Client: Which surface of the target does this antibody Fv cover? The target is a death effector domain of human caspase-10.

Target sequence: SFREKLLIIDSNLGVQDVENLKFLCIGLVPNKKLEKSSSASDVFEHLLAEDLLSEEDPFFLAELLYIIRQKKLLQHLNC

Starting Fv: VH: QVELVQSGAEVKKPGESLKISCKGSGYTSTRYWIGWVRQAPGKGLEWMGIISPGYGVTRYSPSFQGQVTISADKSISTAYLQWSSLKASDTAMYYCARAGSLPRRFYFDYWGQGTLVTVSS VL: DIALTQPASVSGSPGQSITISCTGTSSDDGGLDYVSWYQQHPGKAPKLMIYEVSERPSGVSNRFSGSKSGNTASLTISGLQAEDEADYYCSSFILGKQMSVFGGGTKLTVL

Predicted structure:
Amino acid sequence: SFREKLLIIDSNLGVQDVENLKFLCIGLVPNKKLEKSSSASDVFEHLLAEDLLSEEDPFFLAELLYIIRQKKLLQHLNC
Amino acid sequence: QVELVQSGAEVKKPGESLKISCKGSGYTSTRYWIGWVRQAPGKGLEWMGIISPGYGVTRYSPSFQGQVTISADKSISTAYLQWSSLKASDTAMYYCARAGSLPRRFYFDYWGQGTLVTVSS
Amino acid sequence: DIALTQPASVSGSPGQSITISCTGTSSDDGGLDYVSWYQQHPGKAPKLMIYEVSERPSGVSNRFSGSKSGNTASLTISGLQAEDEADYYCSSFILGKQMSVFGGGTKLTVL
């Protein structure tokens, strides 16, 4: 499922990757929610909630992964 | 059309306070960060810091952390650069600039005209 | 400490191509993935010419191009014109530090 693919992506991201993802989402996800996020999965849930991510529209997440130099993880997204 | 208009030139004495402004128009101000750049006379550009007007989040260059205050008033699409006690070494041209669209804040696509600050005895 | 080194000056004749280099320090910034280039004429604000290494904003001539190799980014100006005479600055955004740095600048003279 799409959620399983997001978990695979999360499992390949480290602490610095998560901090970089949180930084890139400032201005798009409420800051209080970002401050509470400790994993990439937390960030992904917020992107889903803000309609910035869906199975049919994964392109914003793909852009984030590219920016943080995780291009190999794009293979898990339909883009 | 995107425009950043800065407050006028300032002539000040050491120890005085100062707050200069940068008013943005022609874009949704809460979607873009505003940065401040210093250029001392005859010198190069120095990145000072950046602010998200929508969330008030700031980042400073280590060289300027604690030396200036960057702030914003989103209701009037205006960013500010402020000193509590000016030094002669603060004499410079100060530019504001709009960072690129979210999530990419990695470059300045539109620049204000600059505010010349002269600090002398 | 992250620094970007540019030559102090470069020159060229009208119609020629010139390249301005921007080299990061070897210890801290092996990637220059978020390099931008700015043109500044005397007394004027800087203008964005290139972002993200090689992307050109709308309205910037295709005579300007950017590239990188290893720890060096390059701005190339082809078909050099008198109005290209200006100062040029590279800048790099450092994602892990959430800040940018500027190079020292390069004065381009058109002979």
């Amino acid at each position: 499922s799409f959620r399983e693919k997001l978990l695979i992506i999360d499992s390949n991201l480290g602490v610095q990757d998560v901090e970089n993802l949180k930084f890139l989402c400032i201005g798009l996800v409420p800051n209080k929610k970002l401050e509470k996020s400790s994993s990439a999965s937390d960030v992904f849930e917020h992107l889903l909630a803000e309609d910035l991510l869906s199975e049919e529209d994964p392109f914003f997440l793909a852009e984030l992964l590219y920016i943080i130099r995780q291009k190999k993880l794009l293979q898990h997204l339909n883009c | 059309q995107v425009e950043l208009v800065q407050s006028g030139a300032e002539v000040k004495k050491p120890g005085e306070s100062l707050k200069i402004s940068c008013k943005g128009s022609g874009y949704t101000s809460t979607r873009y960060w505003i940065g401040w750049v210093r250029q001392a006379p005859g010198k190069g550009l120095e990145w000072m810091g950046i602010i998200s007007p929508g969330y008030g989040v700031t980042r400073y260059s280590p060289s300027f952390q604690g030396q200036v205050t960057i702030s914003a008033d989103k209701s009037i699409s205006t960013a500010y650069l402020q000193w509590s006690s000016l030094k002669a070494s603060d004499t410079a041209m100060y530019y504001c600039a709009r960072a690129g669209s979210l999530p990419r804040r990695f470059y300045f696509d539109y620049w204000g005209q600059g505010t010349l600050v002269t600090v002398s005895s | 400490d992250i620094a970007l080194t540019q030559p102090a000056s470069v020159s060229g004749s009208p119609g020629q191509s010139i390249t301005i280099s921007c080299t990061g320090t070897s210890s801290d910034d092996g990637g220059l993935d978020y390099v931008s280039w700015y043109q500044q004429h005397p007394g004027k604000a800087p203008k964005l010419m290139i972002y993200e290494v090689s992307e050109r904003p709308s309205g910037v001539s295709n005579r300007f191009s950017g590239s990188k190799s290893g720890n060096t980014a390059s701005l190339t100006i082809s078909g050099l014109q008198a109005e290209d005479e200006a100062d040029y600055y590279c800048s790099s955004f450092i994602l892990g530090k959430q800040m940018s740095v500027f190079g020292g600048g390069t004065k381009l003279t058109v002979l």

Consultant: It covers a largely hydrophobic patch formed by target F23, L24, F60, L64, I67 and I68 on helices and I26, G27 and L28 in a loop. Polar Q16, N20, N31, E63 and R69 border it. Numbering is sequential along each chain. Every structure here, and every gain, loss or tie, is computed rather than measured.

Client: What does heavy-chain G56→S + G100→L do?

Consultant: It is expected to reduce affinity. Neither glycine has a stable target contact, and the variant cannot be placed reliably, so contacts offer no explanation. One or both sites may need glycine's small size or flexibility. The start remains the parent, meaning the best design so far.

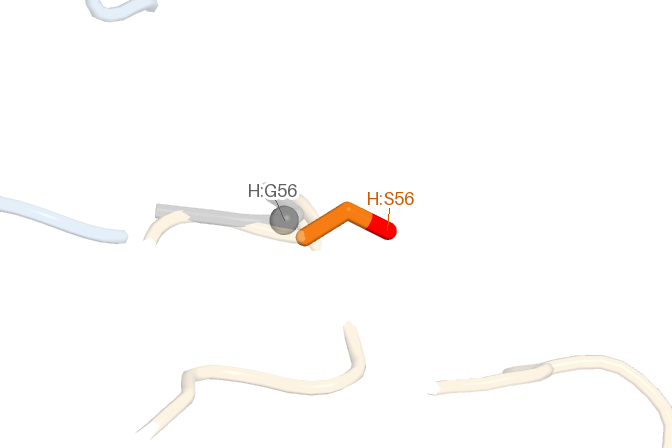
Heavy-chain G56→S, old binder overlaid on the new pose, with the old residue gray and the new orange; target residues, blue in close-ups, are too distant to appear. Dashes in these pictures mark polar contacts in a single prediction; the text goes by what most predictions agree on, which may be fewer bonds.

Client: And light-chain D33→R?

Consultant: Predicted binding is reduced. The aspartate grazes target R69, while the arginine variant has no dependable pose. Repulsion between the two arginines is a plausible cause.

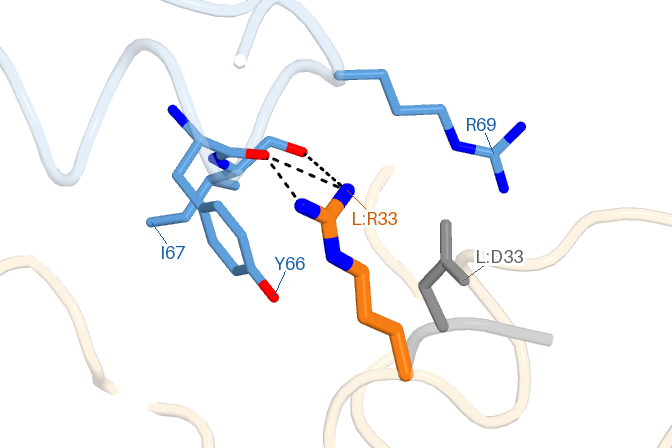
Light-chain D33→R with target Y66, I67 and R69.

Client: How about heavy-chain D109→A + light-chain M99→I?

Consultant: Predicted binding is essentially unchanged. Neither position engages the target steadily before or after, and the parent stays.

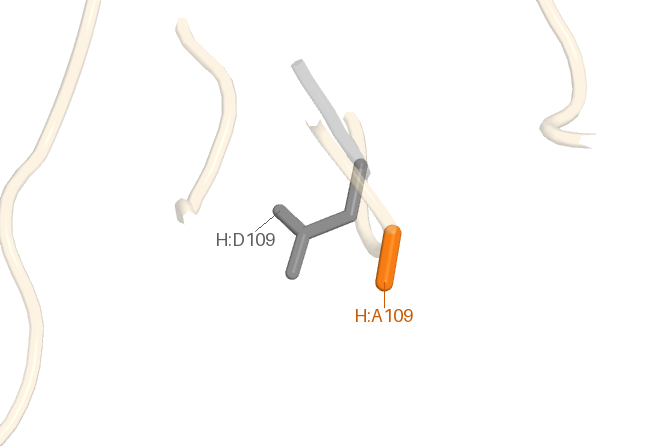
Heavy-chain D109→A, with no target residue near enough to draw.

Client: What comes of heavy-chain S52→H + light-chain G96→N?

Consultant: This variant outperforms the parent in silico and replaces it. The histidine rests against target I26 and G27, where serine had no lasting contact. The asparagine turns glycine's faint contacts into packing against target Q16 and a hydrogen bond to N20. Both offer extra reach, but this pairing cannot tell us which deserves credit.

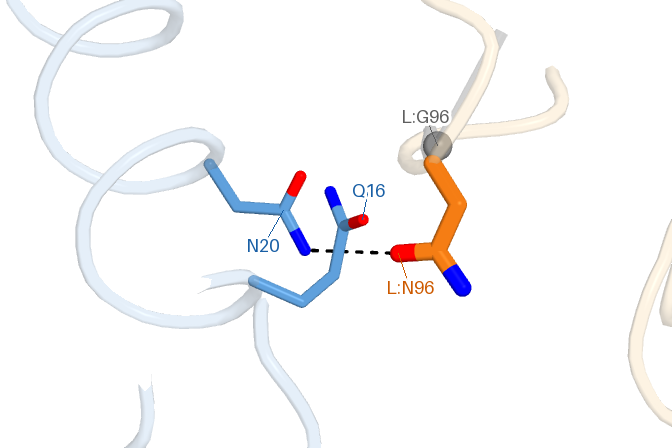
Light-chain G96→N with target Q16 and N20.

Client: What about heavy-chain Y55→K?

Consultant: It scores below the parent and is dropped. The tyrosine lies against target I26, G27 and N31, whereas lysine only brushes P30 and N31. Lost packing, the positive charge or both could be responsible.

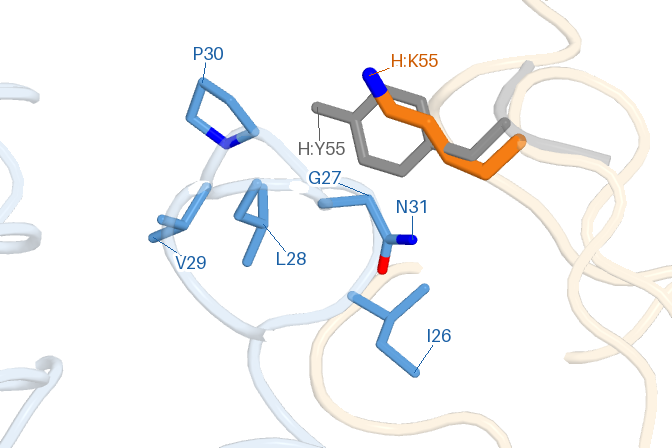
Heavy-chain Y55→K beside target I26 through N31.

Client: And heavy-chain P103→K?

Consultant: It scores about level with the parent. Proline's packing against target F60, E63 and L64 gives way to a salt bridge with E63, while heavy-chain L102 moves from target G27 and L28 to F60, E63 and I67. The gains and losses may cancel.

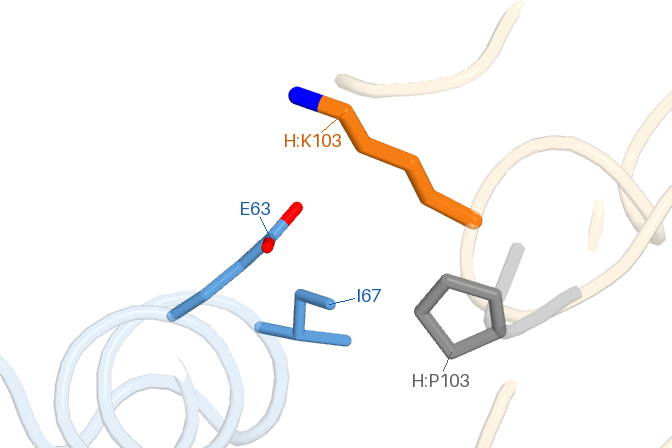
Heavy-chain P103→K, old binder overlaid on the new pose, with target E63 and I67.

Client: How does heavy-chain P103→R compare?

Consultant: Predicted binding is again about the same, so proline stays. Arginine retains only the contact with target F60, while heavy-chain R105 gains a salt bridge to target E63. The loop seems able to compensate by rearranging.

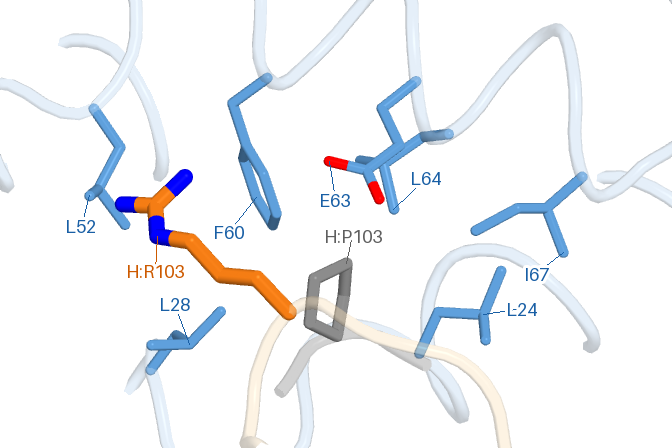
Heavy-chain P103→R with target residues including F60, E63 and L64.

Client: What happens with heavy-chain W33→M + V57→T?

Consultant: Little effect on affinity is expected, and neither change is kept. Tryptophan covers target F23 and I26, but methionine scarcely reaches I26. Threonine, similar to valine in shape, keeps its contact with I26 and adds a hydrogen bond to target N31. A gain at one site could be masking a loss at the other.

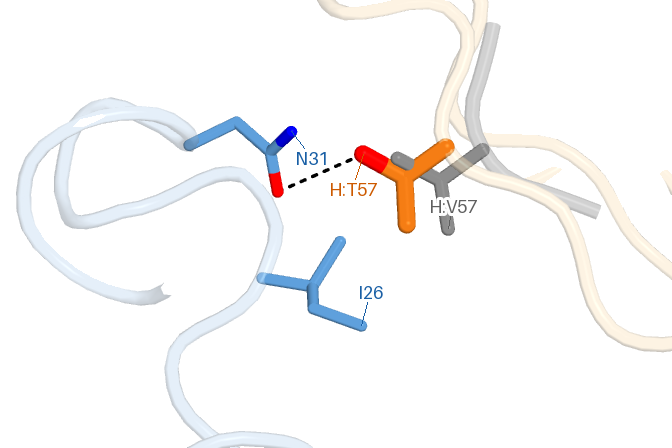
Heavy-chain V57→T with target I26 and N31.

Client: And heavy-chain Y55→E?

Consultant: Predicted binding is greatly improved, making this the parent. Glutamate gives up tyrosine's contact with target G27, keeps I26 and N31, and adds a hydrogen bond to the N31 backbone. Heavy-chain V57 now meets N31 too. Since lysine fares poorly here, the site probably prefers a hydrogen-bond acceptor or a negative charge.

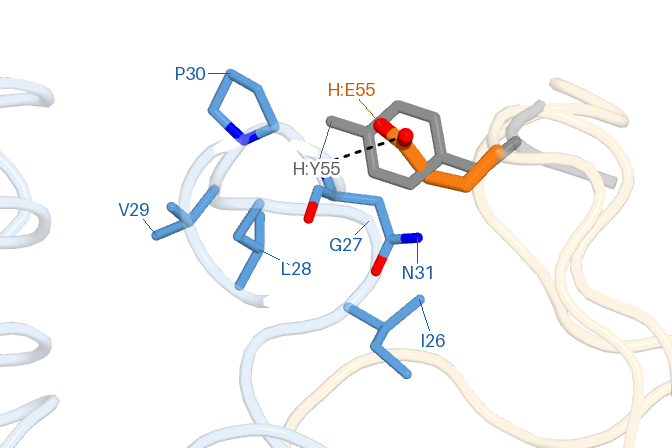
Heavy-chain Y55→E beside target I26 through N31.

Client: What does light-chain N96→G do?

Consultant: It roughly ties with the parent in silico, so asparagine stays. Packing on target Q16 and the hydrogen bond to N20 fade to glancing contacts, while light-chain D28 gains a salt bridge to target R69. The asparagine looks dispensable here, which hints that heavy-chain H52 matters more in their shared gain.

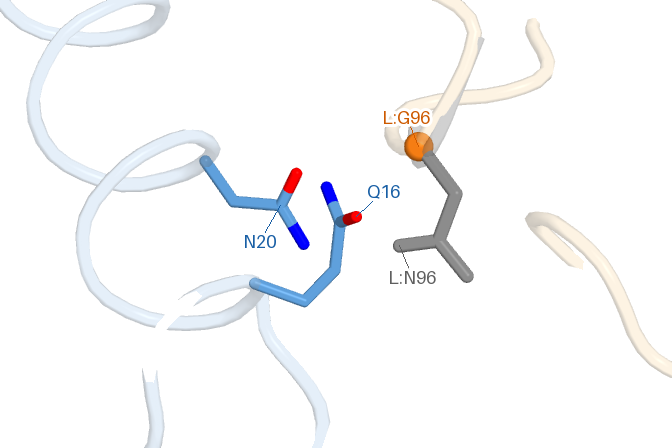
Light-chain N96→G with target Q16 and N20.

Client: How about heavy-chain R105→F + light-chain L95→T?

Consultant: Predicted binding is about unchanged, and the parent stands. Arginine contacts target F23 and L24 in the starting design but has no steady partner in this parent, whereas phenylalanine meets F23. Threonine loses leucine's contact with target L24 and adds a hydrogen bond to the I67 backbone. The pose also shifts, making the effects hard to separate.

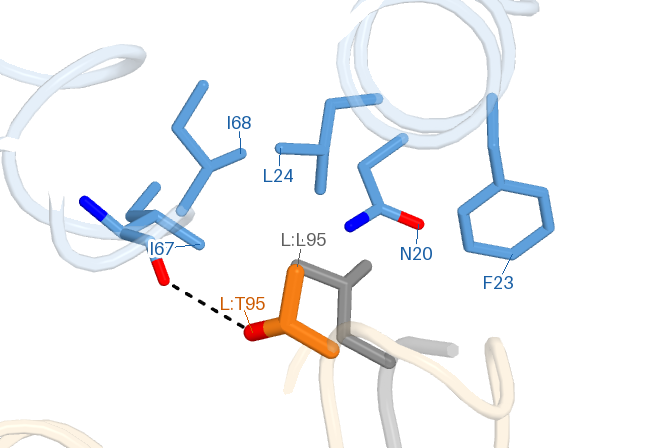
Light-chain L95→T with target N20, F23, L24, I67 and I68.

Client: And heavy-chain R105→P?

Consultant: It is expected to enhance affinity and is carried forward. Proline sits against target F23, replacing the unengaged arginine, and heavy-chain P103 gains contact with target L24. Phenylalanine also reaches F23, without a net gain in its paired variant, so proline may additionally help by restraining the loop.

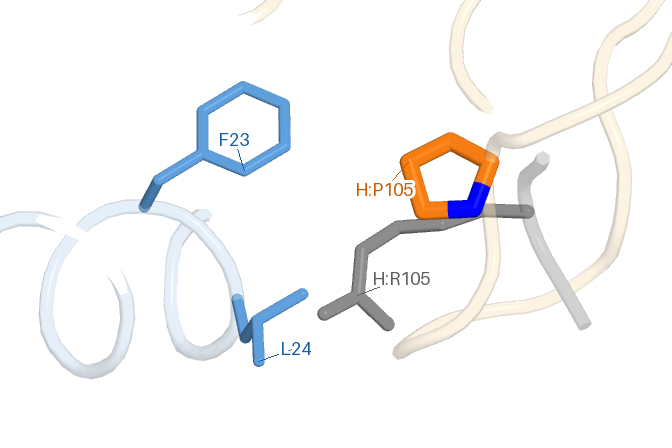
Heavy-chain R105→P with target F23 and L24.

Client: What about light-chain G31→V?

Consultant: It scores on a par with the parent and is not adopted. Neither residue holds a target contact, so the added hydrophobic bulk apparently has nothing to cover.

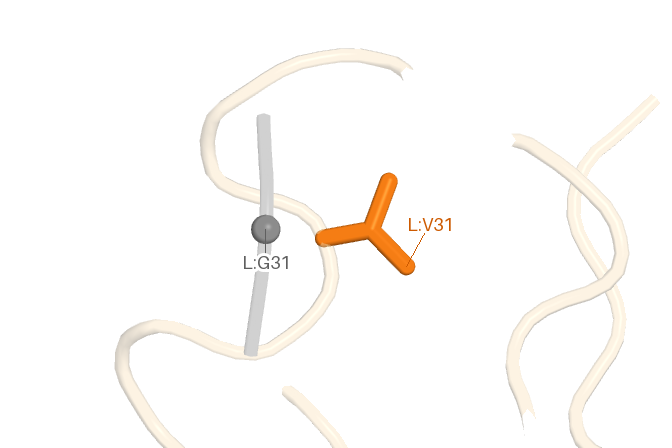
Light-chain G31→V, with no target residue close enough to show.

Client: And light-chain Y34→F?

Consultant: Expected affinity hardly moves, so tyrosine remains. Removing the hydroxyl trades a hydrogen bond to the target I67 backbone for packing against that residue. Either interaction seems to serve.

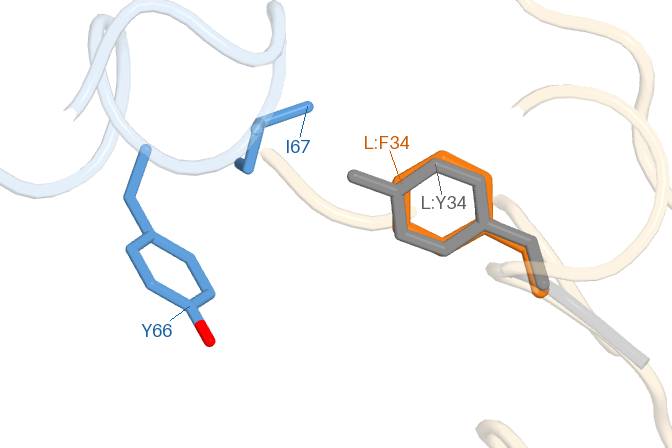
Light-chain Y34→F with target Y66 and I67.

Client: How does heavy-chain E55→N + light-chain L95→Y fare?

Consultant: It underperforms the parent in silico. The shorter, neutral asparagine loses the hydrogen bond to target N31 and only skims I26 and G27. Tyrosine gives up leucine's contacts with target L24 and I67, though it forms hydrogen bonds with R69 and the I68 backbone. Losing glutamate is a likely cost, but neither change is isolated.

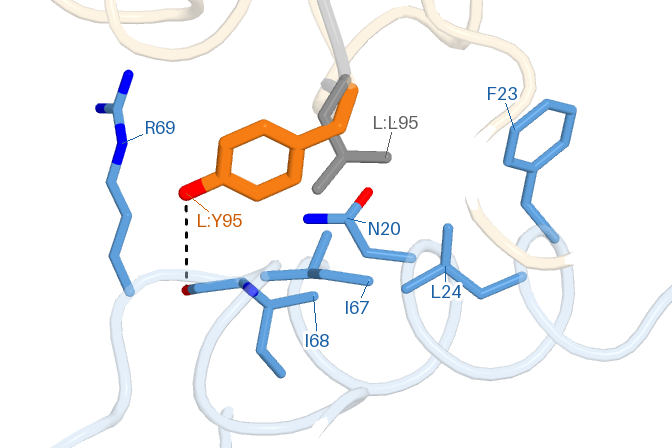
Light-chain L95→Y with target residues including L24, I67, I68 and R69.

Client: Which design is best overall?

Consultant: The one carrying heavy-chain S52→H + Y55→E + R105→P and light-chain G96→N. It scores far above the start, and its interface is predicted with confidence.

Its sequence: VH: QVELVQSGAEVKKPGESLKISCKGSGYTSTRYWIGWVRQAPGKGLEWMGIIHPGEGVTRYSPSFQGQVTISADKSISTAYLQWSSLKASDTAMYYCARAGSLPRPFYFDYWGQGTLVTVSS VL: DIALTQPASVSGSPGQSITISCTGTSSDDGGLDYVSWYQQHPGKAPKLMIYEVSERPSGVSNRFSGSKSGNTASLTISGLQAEDEADYYCSSFILNKQMSVFGGGTKLTVL

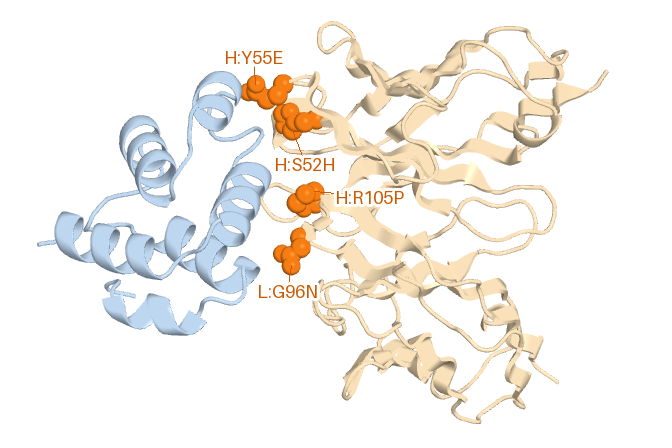
The final complex, target pale blue and binder pale orange, with side chains that differ from the start as orange spheres.

Client: What does this target want from a binder?

Consultant: The predictions favor a nonpolar center. Heavy-chain W33 and P105 and light-chain F93 meet target F23, while heavy-chain F106 and light-chain L95 cover target L24 and I67. Along the target loop, they favor heavy-chain E55 as an acceptor for the N31 backbone, and probably heavy-chain H52 against I26 and G27. At the rim, opposite charges pair heavy-chain R104 with target E63 and light-chain D33 with target R69.

Heavy-chain 103 and light-chain 34 and 96 tolerate the alternatives tried. The predictions argue against positive side chains at heavy-chain 55 or light-chain 33, and against enlarging heavy-chain G56 and G100 together.